Target, a WG repeat-containing protein from an unclassified Campylobacter: MGLIAFKENRKIGFKNEKGDIVISCKYDEIWDNNKESMIKVMANNKFGFVDKKNEFSIPCQYDDVGIFSCDMVSVCKNQKWGVIDKKGKKIVDFIYDFIEYFSEDLAPVCINDKWHYINKSGKEVIKHDFDFAGHFNNGIAEVKKDGKKYFIDKNGLVVNHV

Starting binder: MDEKKYKELLEILDRFNRKLFKIVKKAKKKEKVTEEEAEELLDLAGELLDELKEEKKEEYIKELKEIVEKGDPEALKEFKRMISRKIYDFAK

Co-folded model of the target and the binder:
Amino acid sequence: MGLIAFKENRKIGFKNEKGDIVISCKYDEIWDNNKESMIKVMANNKFGFVDKKNEFSIPCQYDDVGIFSCDMVSVCKNQKWGVIDKKGKKIVDFIYDFIEYFSEDLAPVCINDKWHYINKSGKEVIKHDFDFAGHFNNGIAEVKKDGKKYFIDKNGLVVNHV
Amino acid sequence: MDEKKYKELLEILDRFNRKLFKIVKKAKKKEKVTEEEAEELLDLAGELLDELKEEKKEEYIKELKEIVEKGDPEALKEFKRMISRKIYDFAK
């Protein structure tokens, strides 16, 4: 059973399949597709999320947001990025210049033009400062350091072939 | 669109967002972006618009080039928002 968007007075709300209003019309814009469990919503140029099962909602309060992955999403306030879970609980304070989405339970993060990784608890892992840190796919990520591109595993060990 | 194709699209978007972040930071400091930085952003935007099969690709690339040259951080963020909209619409 899904949520069905509807519009009234240039605002967007949601109904269930029976036509009952589940969320009154209050959003200026929504981003909904069949690939994600959360609907990105915006009101007054602030972003939030609505759970497609209507179990949780994250109020529109962020200047920018990333993509939900591994039940985590990066969120931006005042040009700094933090991380919240799908219930809106803050996992990482707003201290990073940029945070990418989680892939295989790790996310690349940036502070002062240097990249490293955090886990879903917000703890720094793989203690290297990279010039570029890619997403993990099949246990391997592409990184760049001192002008050289190479691959690492989830423990930070160099992988000779991918 | 399948999950693999969608994830590949997000990978390109990720690279675009990283370049855009650096360019927005320079724009806020009133620093000029290098031709290399601008070209890299434009190439990534072009790649995204190609994957989205965007018919107005040339117009959007020209617009982005002008925004980068002016150093307008709010216009850069609005361009990012437009790309995000197209990705979501394409994935439906």
């Amino acid at each position: 059973m899904g949520l069905i968007a509807f519009k009234e007075n240039r605002k967007i709300g949601f109904k269930n399949e029976k036509g009952d209003i589940v969320i009154s019309c209050k959003y200026d814009e929504i981003w909904d597709n069949n690939k994600e469990s959360m609907i990105k919503v915006m009101a007054n140029n602030k972003f939030g999320f609505v759970d497609k099962k209507n179990e949780f909602s994250i109020p529109c309060q962020y200047d920018d947001v990333g993509i939900f992955s591994c039940d985590m999403v990066s969120v931006c306030k005042n040009q700094k990025w933090g991380v919240i879970d799908k219930k809106g609980k803050k996992i990482v304070d707003f201290i990073y210049d940029f945070i990418e989405y989680f892939s295989e339970d790790l996310a690349p993060v940036c502070i002062n033009d240097k990249w490293h990784y955090i886990n879903k608890s917000g703890k720094e892992v793989i203690k290297h400062d990279f010039d570029f840190a890619g997403h993990f796919n099949n246990g391997i990520a592409e990184v760049k350091k001192d002008g050289k591109k190479y691959f690492i595993d989830k423990n930070g060990l160099v992988v000779n072939h991918v | 669109m399948d999950e693999k194709k969608y994830k590949e699209l997000l990978e390109i978007l990720d690279r675009f967002n990283r370049k855009l972040f650096k360019i927005v930071k320079k724009a806020k400091k009133k620093e000029k972006v290098t031709e290399e930085e601008a070209e890299e952003l434009l190439d990534l935007a072009g790649e995204l618009l190609d994957e989205l099969k965007e018919e107005k690709k040339e117009e959007y690339i020209k617009e982005l080039k002008e925004i980068v040259e002016k150093g307008d951080p709010e216009a850069l963020k609005e361009f990012k928002r437009m790309i995000s909209r197209k990705i979501y619409d394409f994935a439906k």

All structures and binding effects here were computed rather than measured, and could be mistaken.

## Design 1

Leucine was put in place of the binder's Phe21, which lay against the target's Asp97 and Phe98. Compared with the parent sequence, this produced looser predicted binding, so the mutation was dropped. Leucine reached only Phe98, while binder Lys25 met Asp97. The smaller, branched side chain may have covered this patch less well.

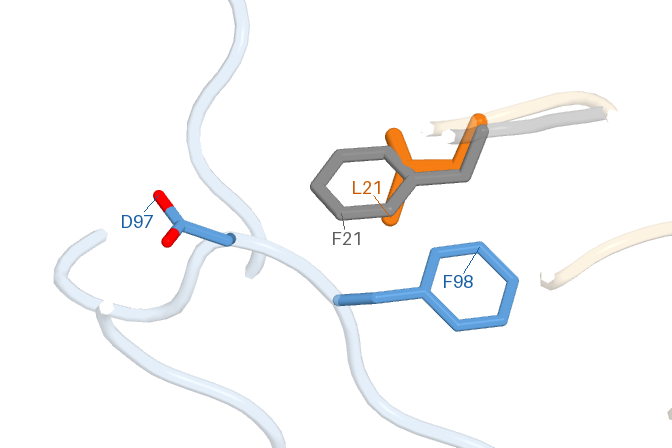
Leucine (orange) in place of Phe21 (gray), with target Asp97 and Phe98 (blue). The close-ups each come from a single predicted structure, whose polar contacts are dashed; the description keeps to bonds found in a majority of the models.

## Design 2

Aspartate replaced binder Ser84, which hydrogen-bonded to target Lys40. Predicted affinity stood level with that of the parent sequence, which was retained. The hydrogen bond became a salt bridge, whose benefit may have been offset by the cost of stripping water from the charges.

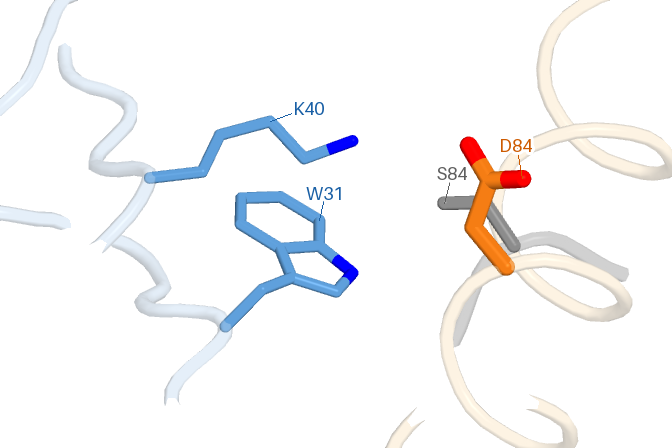
Aspartate in place of Ser84, with target Trp31 and Lys40.

## Design 3

Histidine replaced binder Lys7, which had no lasting contact with the target. Modelled binding stayed level, and the mutation was set aside. Histidine rested on target Tyr101 and binder Arg18 reached target Phe98, but these additions apparently counted for little.

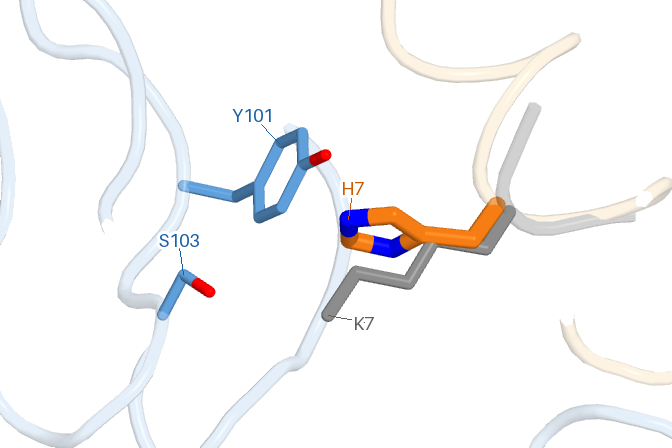
Histidine in place of Lys7, with target Tyr101 and Ser103.

## Design 4

Serine replaced binder Lys28, which leaned on target Gln79 and hydrogen-bonded to it. Predicted binding resembled that of the parent sequence, so lysine stayed. Serine made no persistent contact, suggesting that the flexible lysine had contributed little.

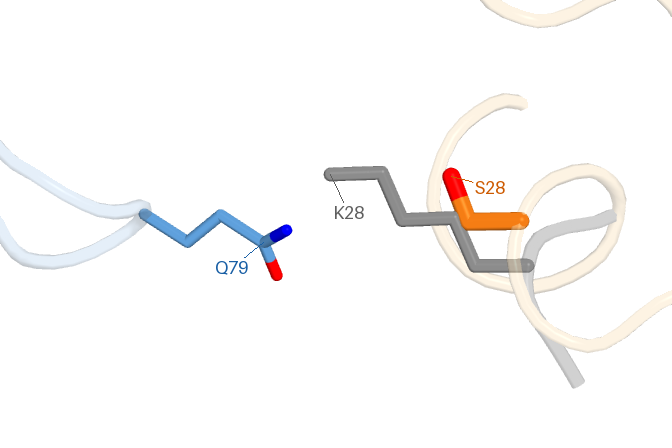
Serine in place of Lys28, with target Gln79.

## Design 5

Serine replaced binder Asp14, which touched target Tyr101 and His135 and sat near the like-charged Glu100. Computed binding was stronger, and this design became the parent sequence. Serine hydrogen-bonded to Glu100, probably turning a repulsion into an attraction. Elsewhere, binder Glu11 gained a hydrogen bond to target His135, binder Arg15 a salt bridge to target Glu142, and binder Arg81 a contact with target Met42.

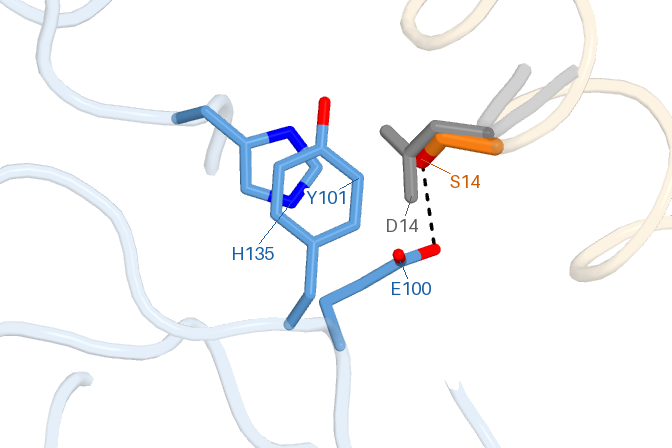
Serine in place of Asp14, with target Glu100, Tyr101 and His135.

## Design 6

Lysine replaced binder Arg18. The arginine lay against target Phe98, Glu100, Trp115 and Phe132, forming a salt bridge with Glu100 and a hydrogen bond to the Ala133 backbone. Predicted binding went down, and arginine was kept. Of these partners, lysine held only Trp115 and Phe132. Positive charge alone seemed insufficient, perhaps because arginine's broad guanidinium group can serve several acceptors at once.

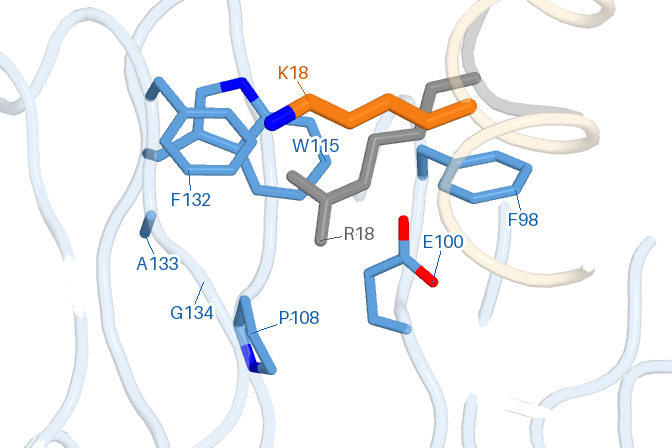
Lysine in place of Arg18, with target residues including Glu100, Trp115, Phe132 and Ala133.

## Design 7

Glutamine replaced binder Glu3, which only grazed target Lys35. This produced equivalent predicted binding and was not carried forward. Glutamine also just brushed Lys35, so the lost charge probably mattered little.

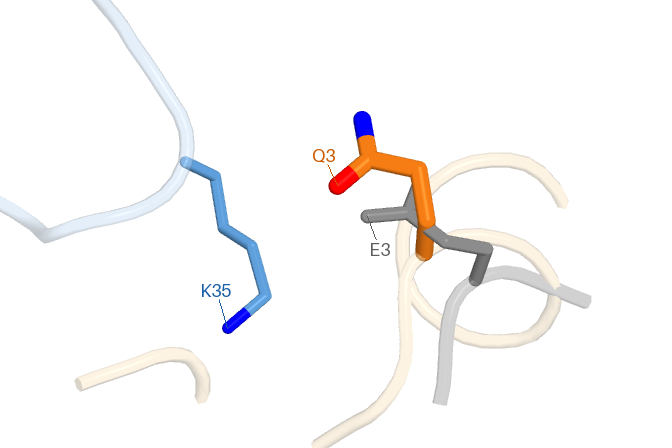
Glutamine in place of Glu3, with target Lys35.

## Design 8

Arginine replaced binder Phe21, which now contacted target Trp81, Asp97 and Phe98. Modelled affinity stood level with that of the parent sequence, and phenylalanine stayed. Arginine lay on Phe98 and hydrogen-bonded to the Asp97 backbone. That may have balanced the loss of the ring and of the links from binder Arg81 and Ser84 to target Met42 and Lys40.

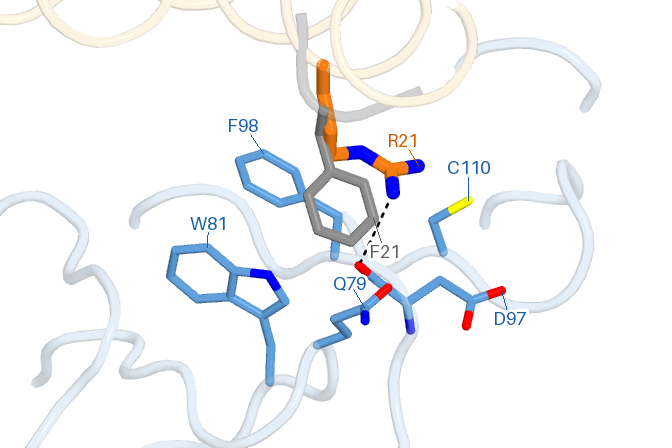
Arginine in place of Phe21, with target residues including Trp81, Asp97 and Phe98.

## Design 9

Threonine replaced binder Ser14, the hydrogen-bond partner of target Glu100. Predicted binding dropped, so serine remained. Threonine touched Glu100 and His135 without forming that bond, and binder Leu10 and Arg15 lost hold of target Tyr101 and Glu142. The extra methyl group may have kept the hydroxyl from a useful orientation.

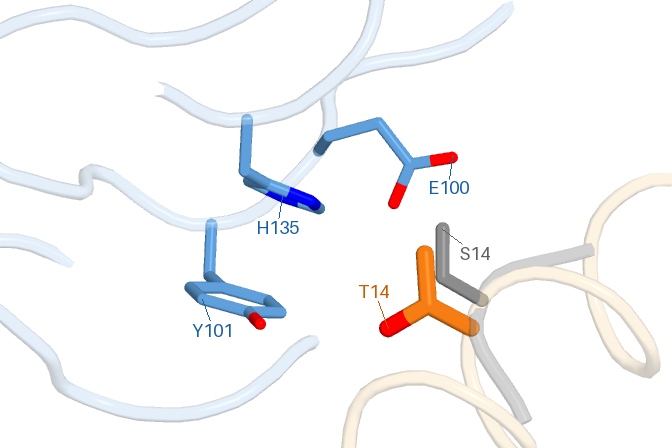
Threonine in place of Ser14, with target Glu100, Tyr101 and His135.

## Design 10

Tryptophan replaced binder Ser84 and its hydrogen bond to target Lys40. Computed binding resembled that of the parent sequence, which was left unchanged. The ring settled against target Ile67, apparently trading a polar contact for a nonpolar one of similar worth.

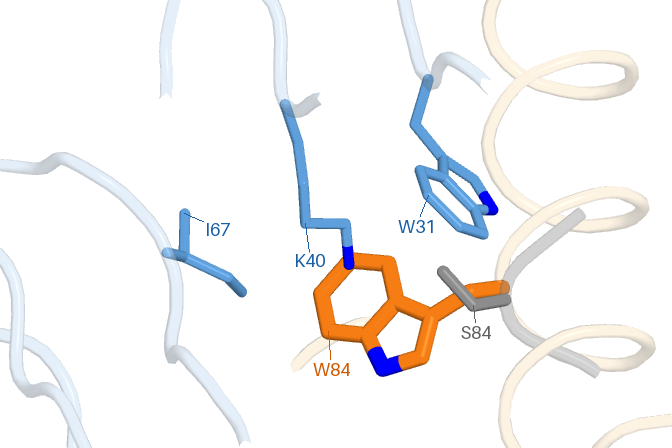
Tryptophan in place of Ser84, with target Trp31, Lys40 and Ile67.

## Design 11

Methionine replaced binder Phe21, which rested on target Trp81, Asp97 and Phe98. Predicted binding was on par with that of the parent sequence, and the mutation was not adopted. Methionine kept only Phe98, and binder Arg81 left target Met42. The contacts did not explain why methionine was tolerated when leucine, tried in an earlier parent sequence, was not.

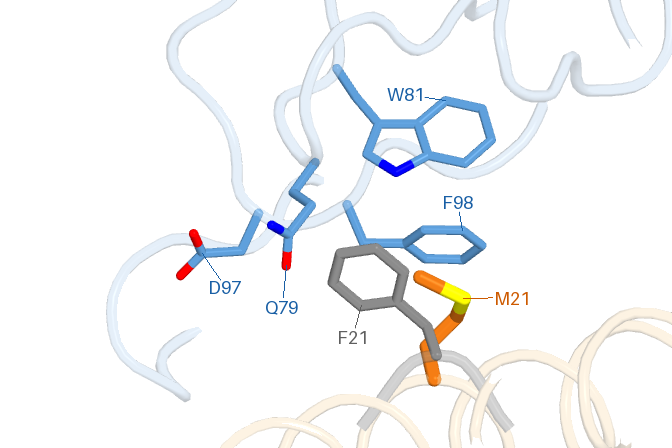
Methionine in place of Phe21, with target Gln79, Trp81, Asp97 and Phe98.

## Design 12

Isoleucine replaced binder Arg85, which lay across target Glu29 and Trp31, with a salt bridge to Glu29 and a hydrogen bond to the Ile30 backbone. Modelled binding stayed put, and arginine was retained. Isoleucine still covered Glu29 and Trp31, though both polar links vanished, as did the bond from binder Ser84 to target Lys40. Covering this surface may have mattered more than pairing charges.

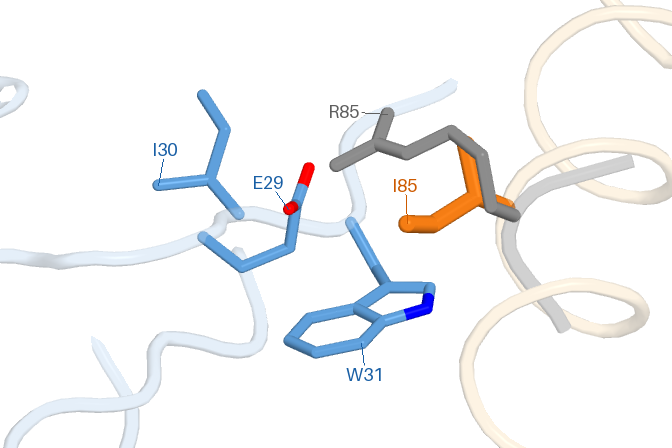
Isoleucine in place of Arg85, with target Glu29, Ile30 and Trp31.

## Design 13

Phenylalanine replaced binder Arg15, the salt-bridge partner of target Glu142. It produced equivalent predicted binding and was set aside. The ring met target Phe132, perhaps compensating for the lost bridge and for binder Leu10 and Glu11 parting from target Tyr101 and His135.

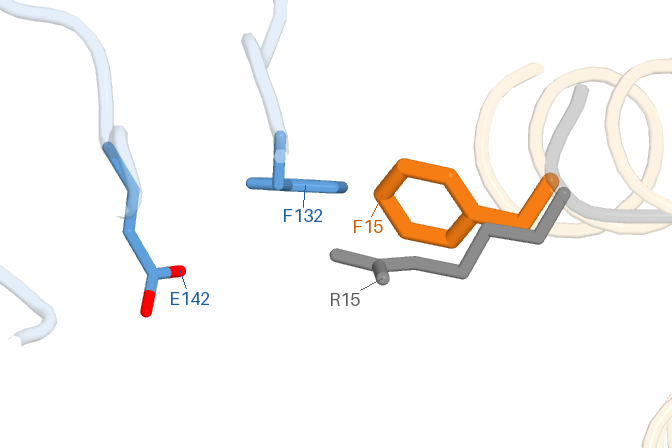
Phenylalanine in place of Arg15, with target Phe132 and Glu142.

## Design 14

Tyrosine replaced binder Lys28, by now only in glancing contact with target Gln79. Predicted affinity stood above that of the parent sequence, and this design took over that role. Tyrosine packed against Gln79, while binder Asn17 and Phe21 gained contacts with target Phe98 and Cys110, and the bridge from binder Arg15 to target Glu142 was lost. A rigid ring plausibly offered Gln79 a broader surface than lysine or serine could.

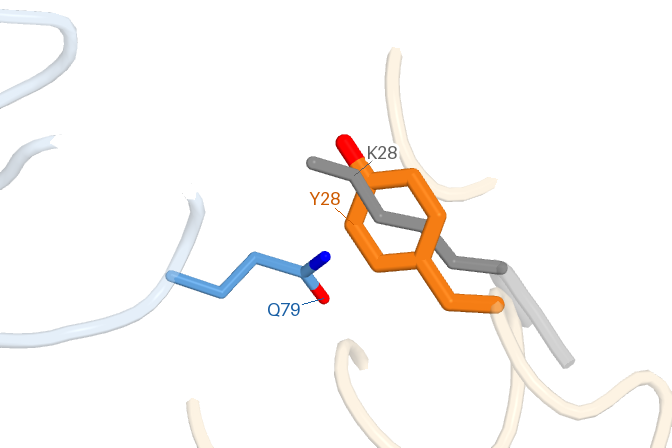
Tyrosine in place of Lys28, with target Gln79.

## Design 15

Glutamine replaced binder Arg18, which touched target Trp115 and Phe132, formed a salt bridge with Glu100 and hydrogen-bonded to the Ala133 backbone. Predicted binding trailed that of the parent sequence, so arginine stayed. Glutamine kept all these partners except Glu100, and the loss came despite new target contacts from binder Ser14 and Arg15. Lysine had also missed Glu100, pointing to that salt bridge as the likely common cause.

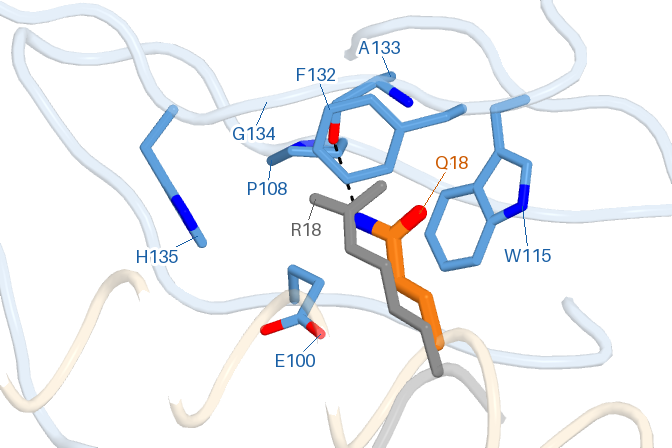
Glutamine in place of Arg18, with target residues including Glu100, Trp115, Phe132 and Ala133.

## The resulting binder

Design 14 was the best overall, with serine in place of Asp14 and tyrosine in place of Lys28. Its predicted binding was far stronger than the starting binder's, and its interface was modelled with confidence.

Final sequence: MDEKKYKELLEILSRFNRKLFKIVKKAYKKEKVTEEEAEELLDLAGELLDELKEEKKEEYIKELKEIVEKGDPEALKEFKRMISRKIYDFAK

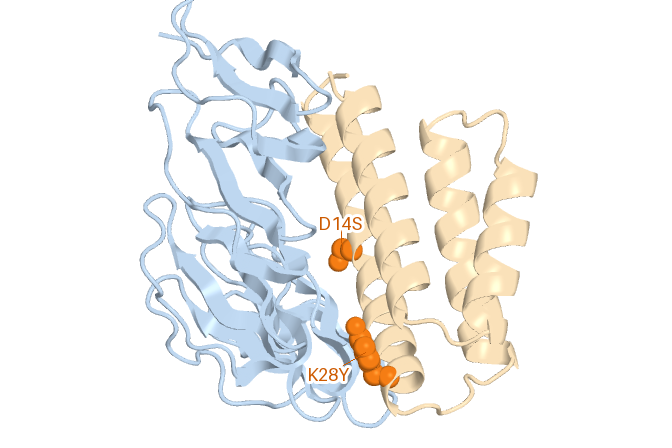
The final complex, with the target pale blue, the binder pale orange and the mutated side chains as orange spheres.

## What the predictions favored

The binder met the target mainly through its first and fourth helices, and the clearest preferences lay on the first, around target Glu100. The predictions favored arginine at binder position 18, bridging to Glu100 while lying against target Trp115 and Phe132, and a small, neutral serine at 14, hydrogen-bonded to the same glutamate. They argued against lysine or glutamine at 18, and against an acid or the branched threonine at 14.

Farther along, they favored tyrosine at 28 against target Gln79. Position 21 suited a large, long side chain over target Phe98: phenylalanine, methionine or arginine served, whereas leucine was disfavored.

On the fourth helix, binder position 84 accepted polar or aromatic side chains, and 85 accepted arginine or isoleucine over target Glu29 and Trp31. Positions 3, 7 and 15 on the first helix also tolerated the mutations tried. Binder Tyr6, Leu10, Lys80, Arg81 and Tyr88 contacted the target but were never varied, so their preferences remained unknown.